A binding site built from helices and strands poses a mixed chemical problem. On the acid stress-induced BolA-like protein IbaG/YrbA of Gammaproteobacteria, greasy side chains lie among glutamines, a histidine, a lysine and exposed backbone, so a partner must cover nonpolar surface while satisfying the polar groups beside it. The partner here is a nanobody. All structures and binding effects are computed rather than measured, and may be mistaken.

Target: MSADEVKALLEQALPDTTFEVEGGGAKFSVRAIGDIFAGKRPVQRQQTIYGVLNDKIASGEIHAVTMALFTPDEWSAQEN

Starting nanobody: QVQLVESGGGSVQAGGSLRLSCVASGDIDYIPIFGWFRQAPGKEREGVAALDLVADKTYYADSVKGRFTVSLDNAKNTVYLQMNSLKPEDTALYYCAATTEVTLRALDVEDYKYWGQGTQVTVSA

Structure prediction before any mutation:
Amino acid sequence: MSADEVKALLEQALPDTTFEVEGGGAKFSVRAIGDIFAGKRPVQRQQTIYGVLNDKIASGEIHAVTMALFTPDEWSAQEN
Amino acid sequence: QVQLVESGGGSVQAGGSLRLSCVASGDIDYIPIFGWFRQAPGKEREGVAALDLVADKTYYADSVKGRFTVSLDNAKNTVYLQMNSLKPEDTALYYCAATTEVTLRALDVEDYKYWGQGTQVTVSA
């Protein structure tokens, strides 16, 4: 899969969340910013993304995903 | 930063049991997968067992399947490896490891970022 295809899957499933996807071949890095993560522990946030990509990970189209998952407030705090 | 500290290694006769422990500390909230690896003298480090917290799955090498069990105690942040029916071929230095990647290759050494110091397991005939 391509990074654009992974991004499209995520955007279709979670339209209120902002995604940036890098990588290619079979390894990807996902940054997501969304209110959907509010009140969730880090593993629960990863489970949300895994739930969207599950079939592609199970099929081997995606071998590995690294995740950086923020609420909008958390993301804004990093930028100054 | 993640710290992993193994314990529970020792010497046992073939057919015996040992339980290894791995205490995890530091920035562990985002760790999706913990793994156990081993390295026998003169051999490459190989995957033994892994626990995927995101996919809720366990993985085992064929050589240990049915004999070893990986588990987690969330309250103690401790990963266990229960080793039953031990064989001399299980003699190795056993490592606890953690990765930040969600992956199907949970037994691949190259996917793991954090490692413990290892605990020796010796199984005599």

Numbering runs sequentially along each chain, not by an antibody scheme. Each candidate edits the incumbent, the best nanobody so far.

The first candidate is P32A, in CDR1, where the proline only grazes target Q46. The prediction flags no real change in affinity. Alanine is just as peripheral, so the ring seems to contribute little.

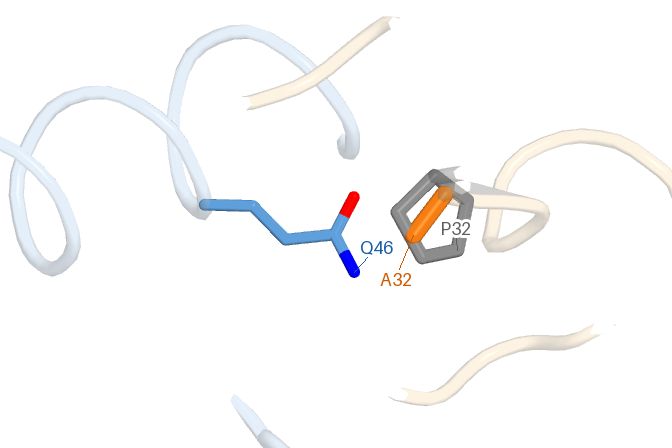
P32A near target Q46, with the old side chain gray, the new one orange and target residues blue. Here and below, any dashes link polar atoms that lie close in one sampled model; only those that persist from model to model count as bonds in the text.

T103N alters a CDR3 threonine that hydrogen-bonds to the backbone of target H63 and rests against A64. The computed verdict is an impaired binder. No reliable pose emerges; asparagine may place its polar groups too far out to replace the hydroxyl.

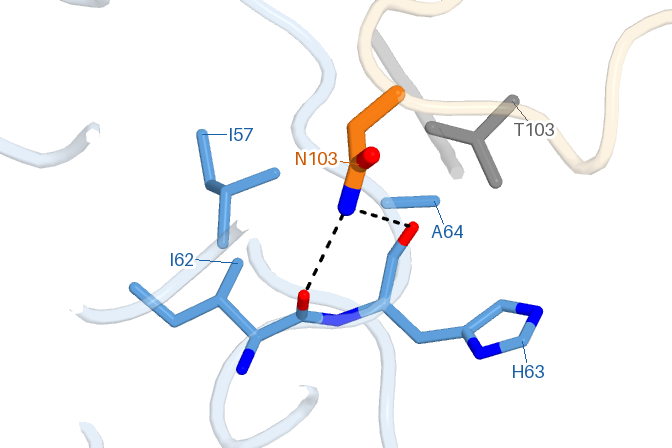
T103N with target I57, I62, H63 and A64.

In CDR2, A55 lies against target Y50. If the binder takes on A55H, its engagement is expected to weaken. The model cannot place this variant with confidence, perhaps because an imidazole crowds a space suited to a methyl.

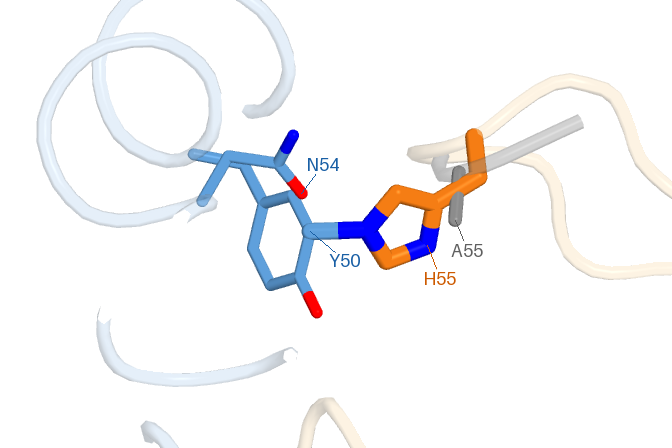
A55H with target Y50 and N54.

Y30F/L53Y changes two loops. Y30 covers target P42 and Q46, hydrogen-bonds to Q46 through its backbone, and also bonds to the backbone of target L69; binder L53 brushes target V43 and Q47. What the pair does is reduce predicted binding. The pose becomes uncertain, and either the missing hydroxyl at 30 or the new bulk at 53 could be responsible.

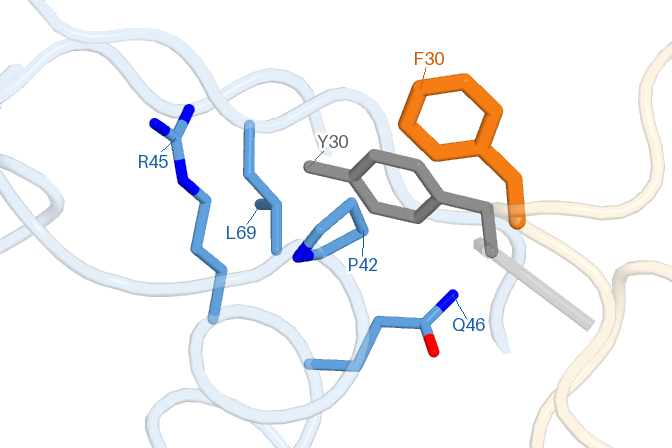
Y30F with target P42, R45, Q46 and L69.

Binder V102 nestles against target Y50 and M67 and pairs backbone to backbone with V65. With V102F, modelled binding gets worse. No dependable pose is found, suggesting that a ring fits poorly where the main chains meet.

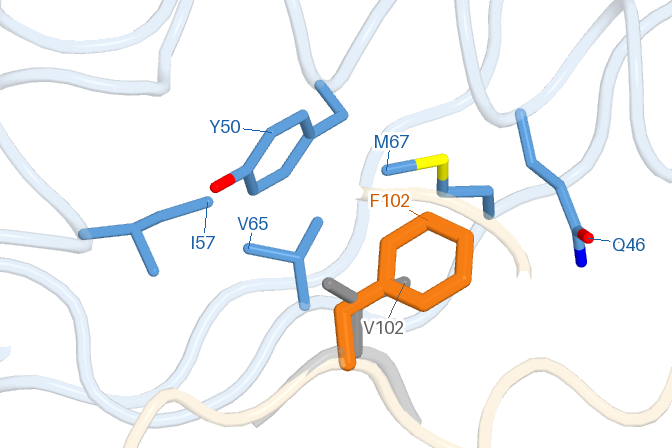
V102F with target Q46, Y50, I57, V65 and M67.

D111, in CDR3, forms a salt bridge with target K27. If the binder undergoes D111E, the complex is predicted to form far more readily. The bridge persists, and binder R105 gains a hydrogen bond to target H63. The extra methylene may let the loop settle without breaking the ion pair. This candidate becomes the incumbent.

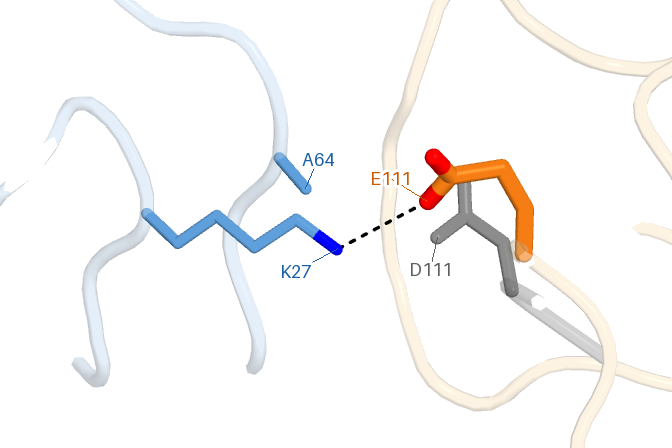
D111E with target K27 and A64.

P32A returns on this background, where the proline still only skims target Q46. Again the forecast is essentially unchanged affinity. Alanine makes the same glancing contact, and proline stays.

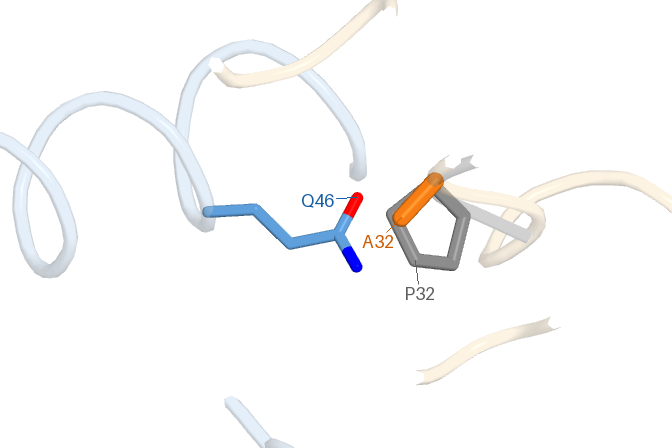
P32A beside target Q46.

D29A removes a CDR1 carboxylate from a residue that leans on target P42. The verdict is a binder modelled as about equivalent. Alanine keeps the contact, so the charge appears dispensable, but the incumbent stands.

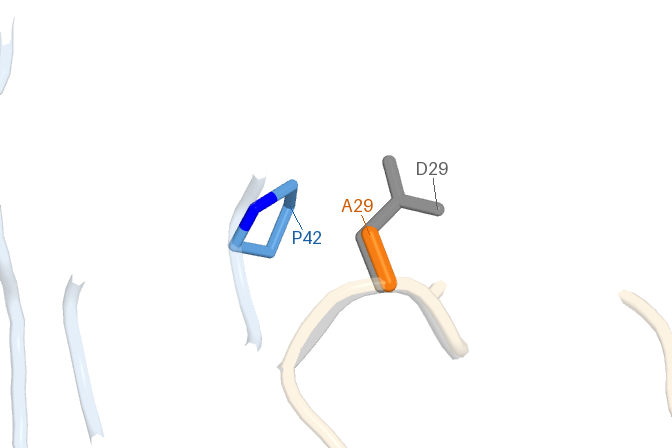
D29A with target P42.

A55Y replaces the methyl that meets target Y50 with a phenol-bearing side chain. Engagement will likely be severely impaired. As with histidine, no credible pose results, strengthening the inference that this position lacks room for a ring.

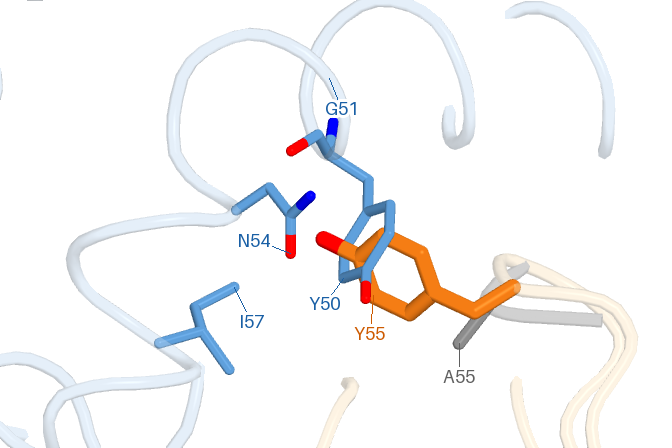
A55Y laid onto the earlier design's pose, with target Y50, G51, N54 and I57.

R105Y exchanges an arginine that both touches and hydrogen-bonds to target H63. The edit greatly boosts predicted binding. Tyrosine stays against H63, while binder E111 now supplies a hydrogen bond to it. An aromatic face plausibly suits the imidazole, and the edit removes a positive charge that began close to target K27. The incumbent now carries D111E/R105Y.

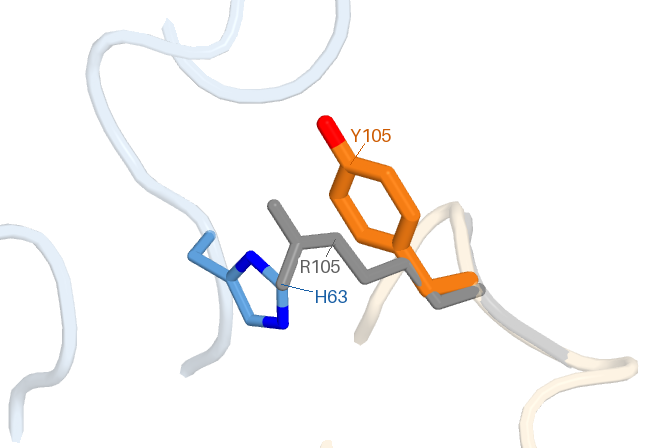
R105Y with target H63.

D29F/Y105Q alters the binder's contacts with target P42 and H63, respectively. Here computed binding gets much worse. Both new residues keep those partners, but binder L104 loses touch with target A58. Removing the tyrosine may unsettle CDR3, although the phenylalanine cannot be excluded as the cause.

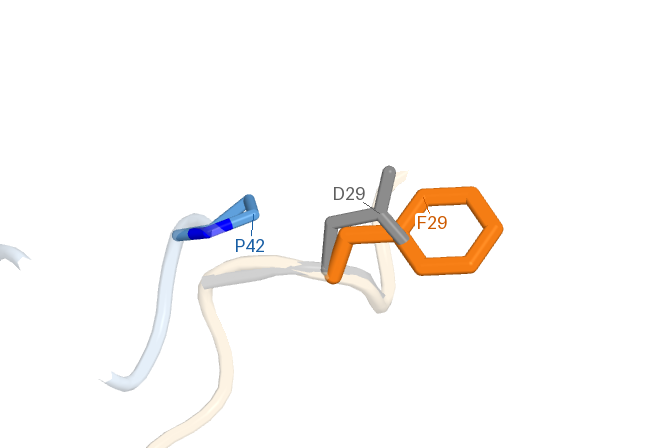
D29F with target P42.

T103I/L104V edits neighbours: T103 holds the backbone of target H63 and touches A64, while L104 reaches target I57 and A58. The complex is expected to form far less readily. Isoleucine retains A64 but has no hydroxyl to offer. Valine keeps I57 and trades A58 for H63, including a backbone hydrogen bond. Binder E101 gains a hydrogen bond to target T66 but loses a salt bridge to K27, and binder Y105 leaves H63. The loop appears to shift, with neither edit separable as the cause.

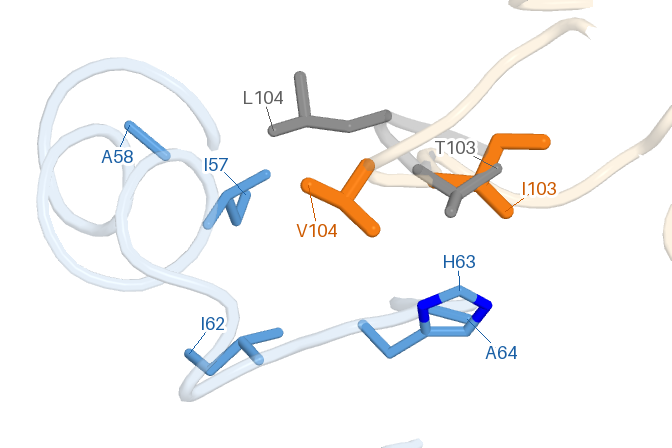
T103I/L104V with target I57, A58, I62, H63 and A64.

V54P replaces a CDR2 valine seated against target Q46, Q47 and Y50. The prediction flags a large affinity loss. No trustworthy pose remains; proline restricts the backbone and removes its amide hydrogen, which may distort the loop.

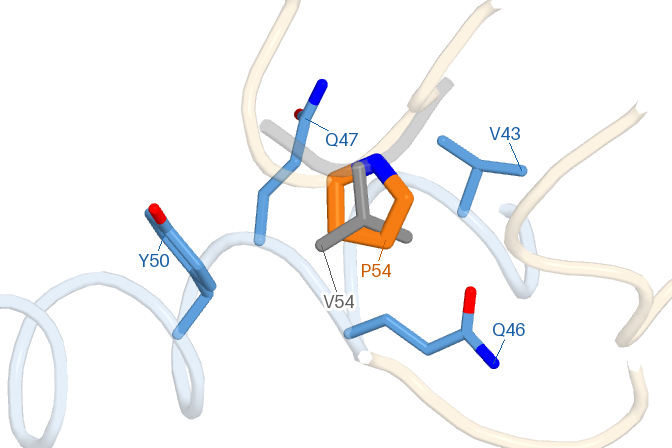
V54P with target V43, Q46, Q47 and Y50.

In the incumbent, binder L53 makes a backbone hydrogen bond to target Q47. For L53N, the computed verdict is a roughly equivalent binder. Asparagine merely skirts target V43 and Q47, so neither the leucine nor that bond seems decisive. Leucine stays.

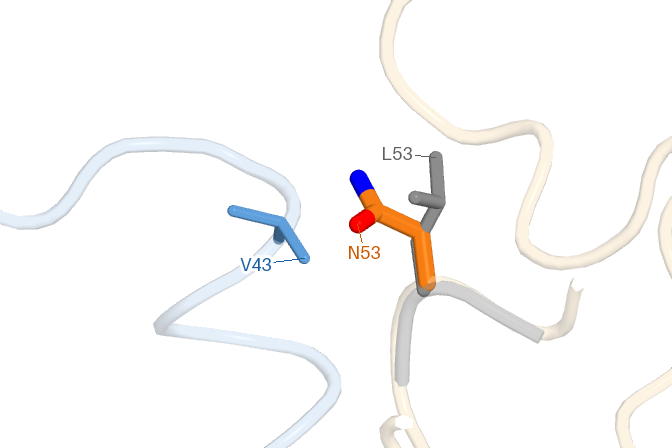
L53N with target V43.

Y30W/V102F enlarges both the binder residue over target P42 and Q46 and the one against target Y50, M67 and V65. Engagement is predicted to suffer badly. Tryptophan keeps its partners and adds target L69. Phenylalanine retains Y50 and the V65 backbone bond but swaps M67 for I57. Binder E101 gains a hydrogen bond to target T66, while binder E111 loses its bridge to K27. Since V102F also fares poorly alone, it is the likelier culprit.

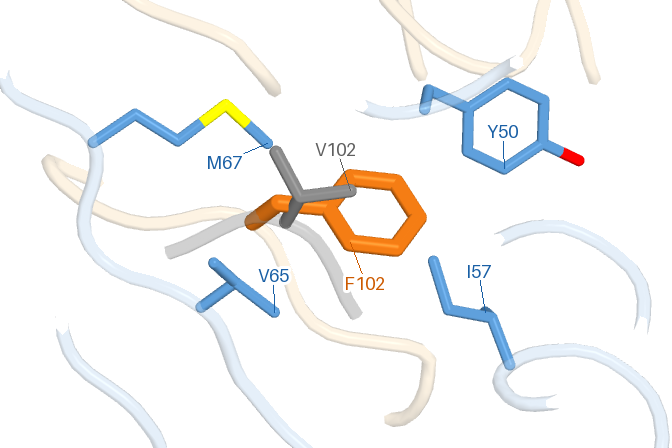
V102F with target Y50, I57, V65 and M67.

Y105L makes the residue lying against target H63 aliphatic. This sharply reduces modelled binding. Leucine finds no lasting partner, and binder E111 loses its hydrogen bond to H63. Hydrophobicity alone seems insufficient; the flat ring probably matters.

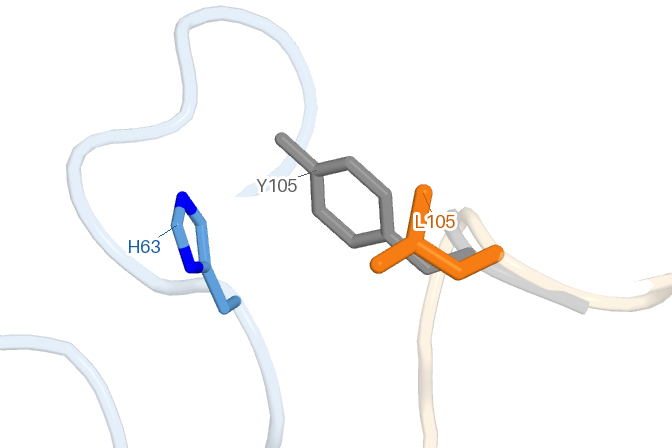
Y105L with target H63.

Y30W/L53R changes the tyrosine covering target P42 and Q46 and the leucine whose backbone bonds to target Q47. Predicted binding gets better. Tryptophan extends to target L69 and arginine to V43, and the backbone bonds to both glutamines survive. Broader coverage may explain the gain, though neither edit is tested alone. Both enter the incumbent.

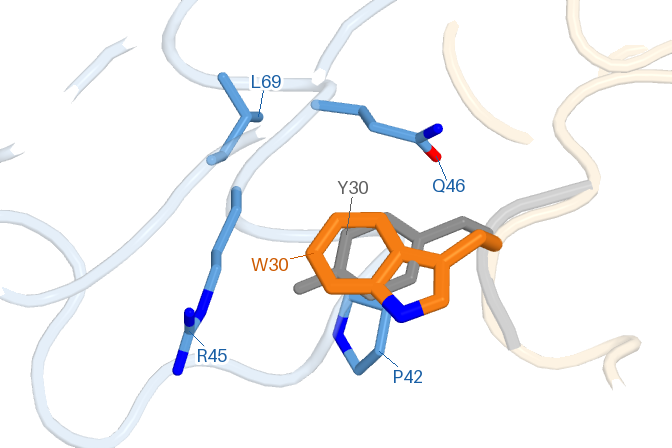
Y30W with target P42, R45, Q46 and L69.

R53D reverses the charge of the residue now touching target V43 and bonding to Q47. The complex is expected to form less readily. Aspartate hardly reaches either. Shorter reach may contribute, but the similarly short asparagine is tolerated in place of leucine, so charge may matter too. Arginine stays.

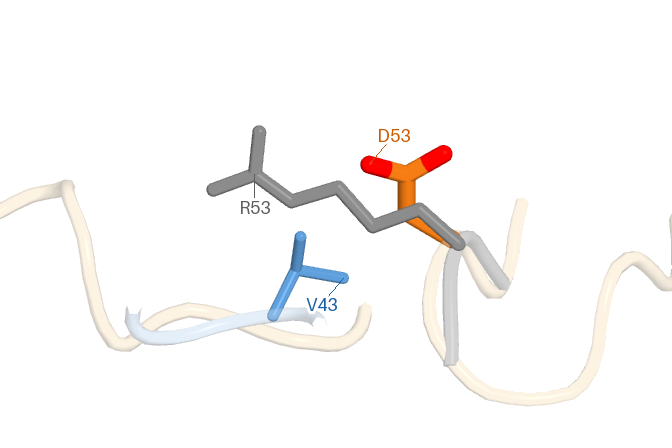
R53D with target V43.

D29L/V54I edits the aspartate against target P42 and the valine against target Q46, Q47 and Y50. The forecast is little change in affinity. Both keep their partners; isoleucine adds target V43 and a backbone hydrogen bond to Q47, while binder R53 loses V43. Contact seems redistributed more than gained, and the incumbent holds.

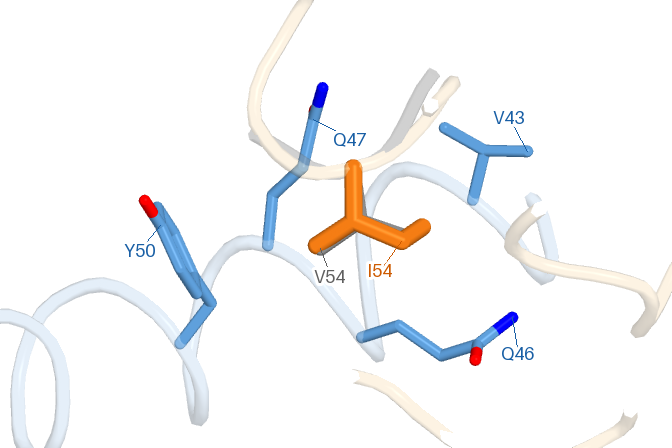
V54I with target V43, Q46, Q47 and Y50.

The best design is therefore Y30W/L53R/R105Y/D111E, predicted to bind far better than the start, with a confidently modelled interface.

Final nanobody: QVQLVESGGGSVQAGGSLRLSCVASGDIDWIPIFGWFRQAPGKEREGVAALDRVADKTYYADSVKGRFTVSLDNAKNTVYLQMNSLKPEDTALYYCAATTEVTLYALDVEEYKYWGQGTQVTVSA

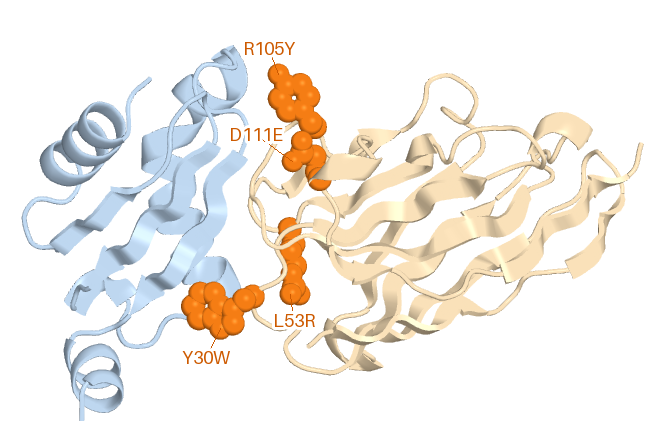
The final complex, target pale blue and binder pale orange, with side chains that differ from the start as orange spheres.

The predictions favor a CDR3 that fits closely along the target's strand. They favor compact valine at 102, against target Y50 and M67 and paired with V65; threonine at 103, bonding to the H63 backbone; and retaining leucine at 104, against I57 and A58. The clearest computed gains come from tyrosine at 105, against target H63, and glutamate at 111, which joins binder E101 in pairing with target K27.

On the helical side, the models favor tryptophan at 30, spanning target P42, Q46 and L69, together with arginine at 53, beside V43 and Q47. Position 54 suits valine or perhaps isoleucine, and 55 a small side chain against target Y50. Positions 29 and 32 accept alanine with little predicted effect. The predictions argue against rings at 55 or 102, proline at 54, aspartate at 53, asparagine at 103 and leucine in place of the tyrosine at 105.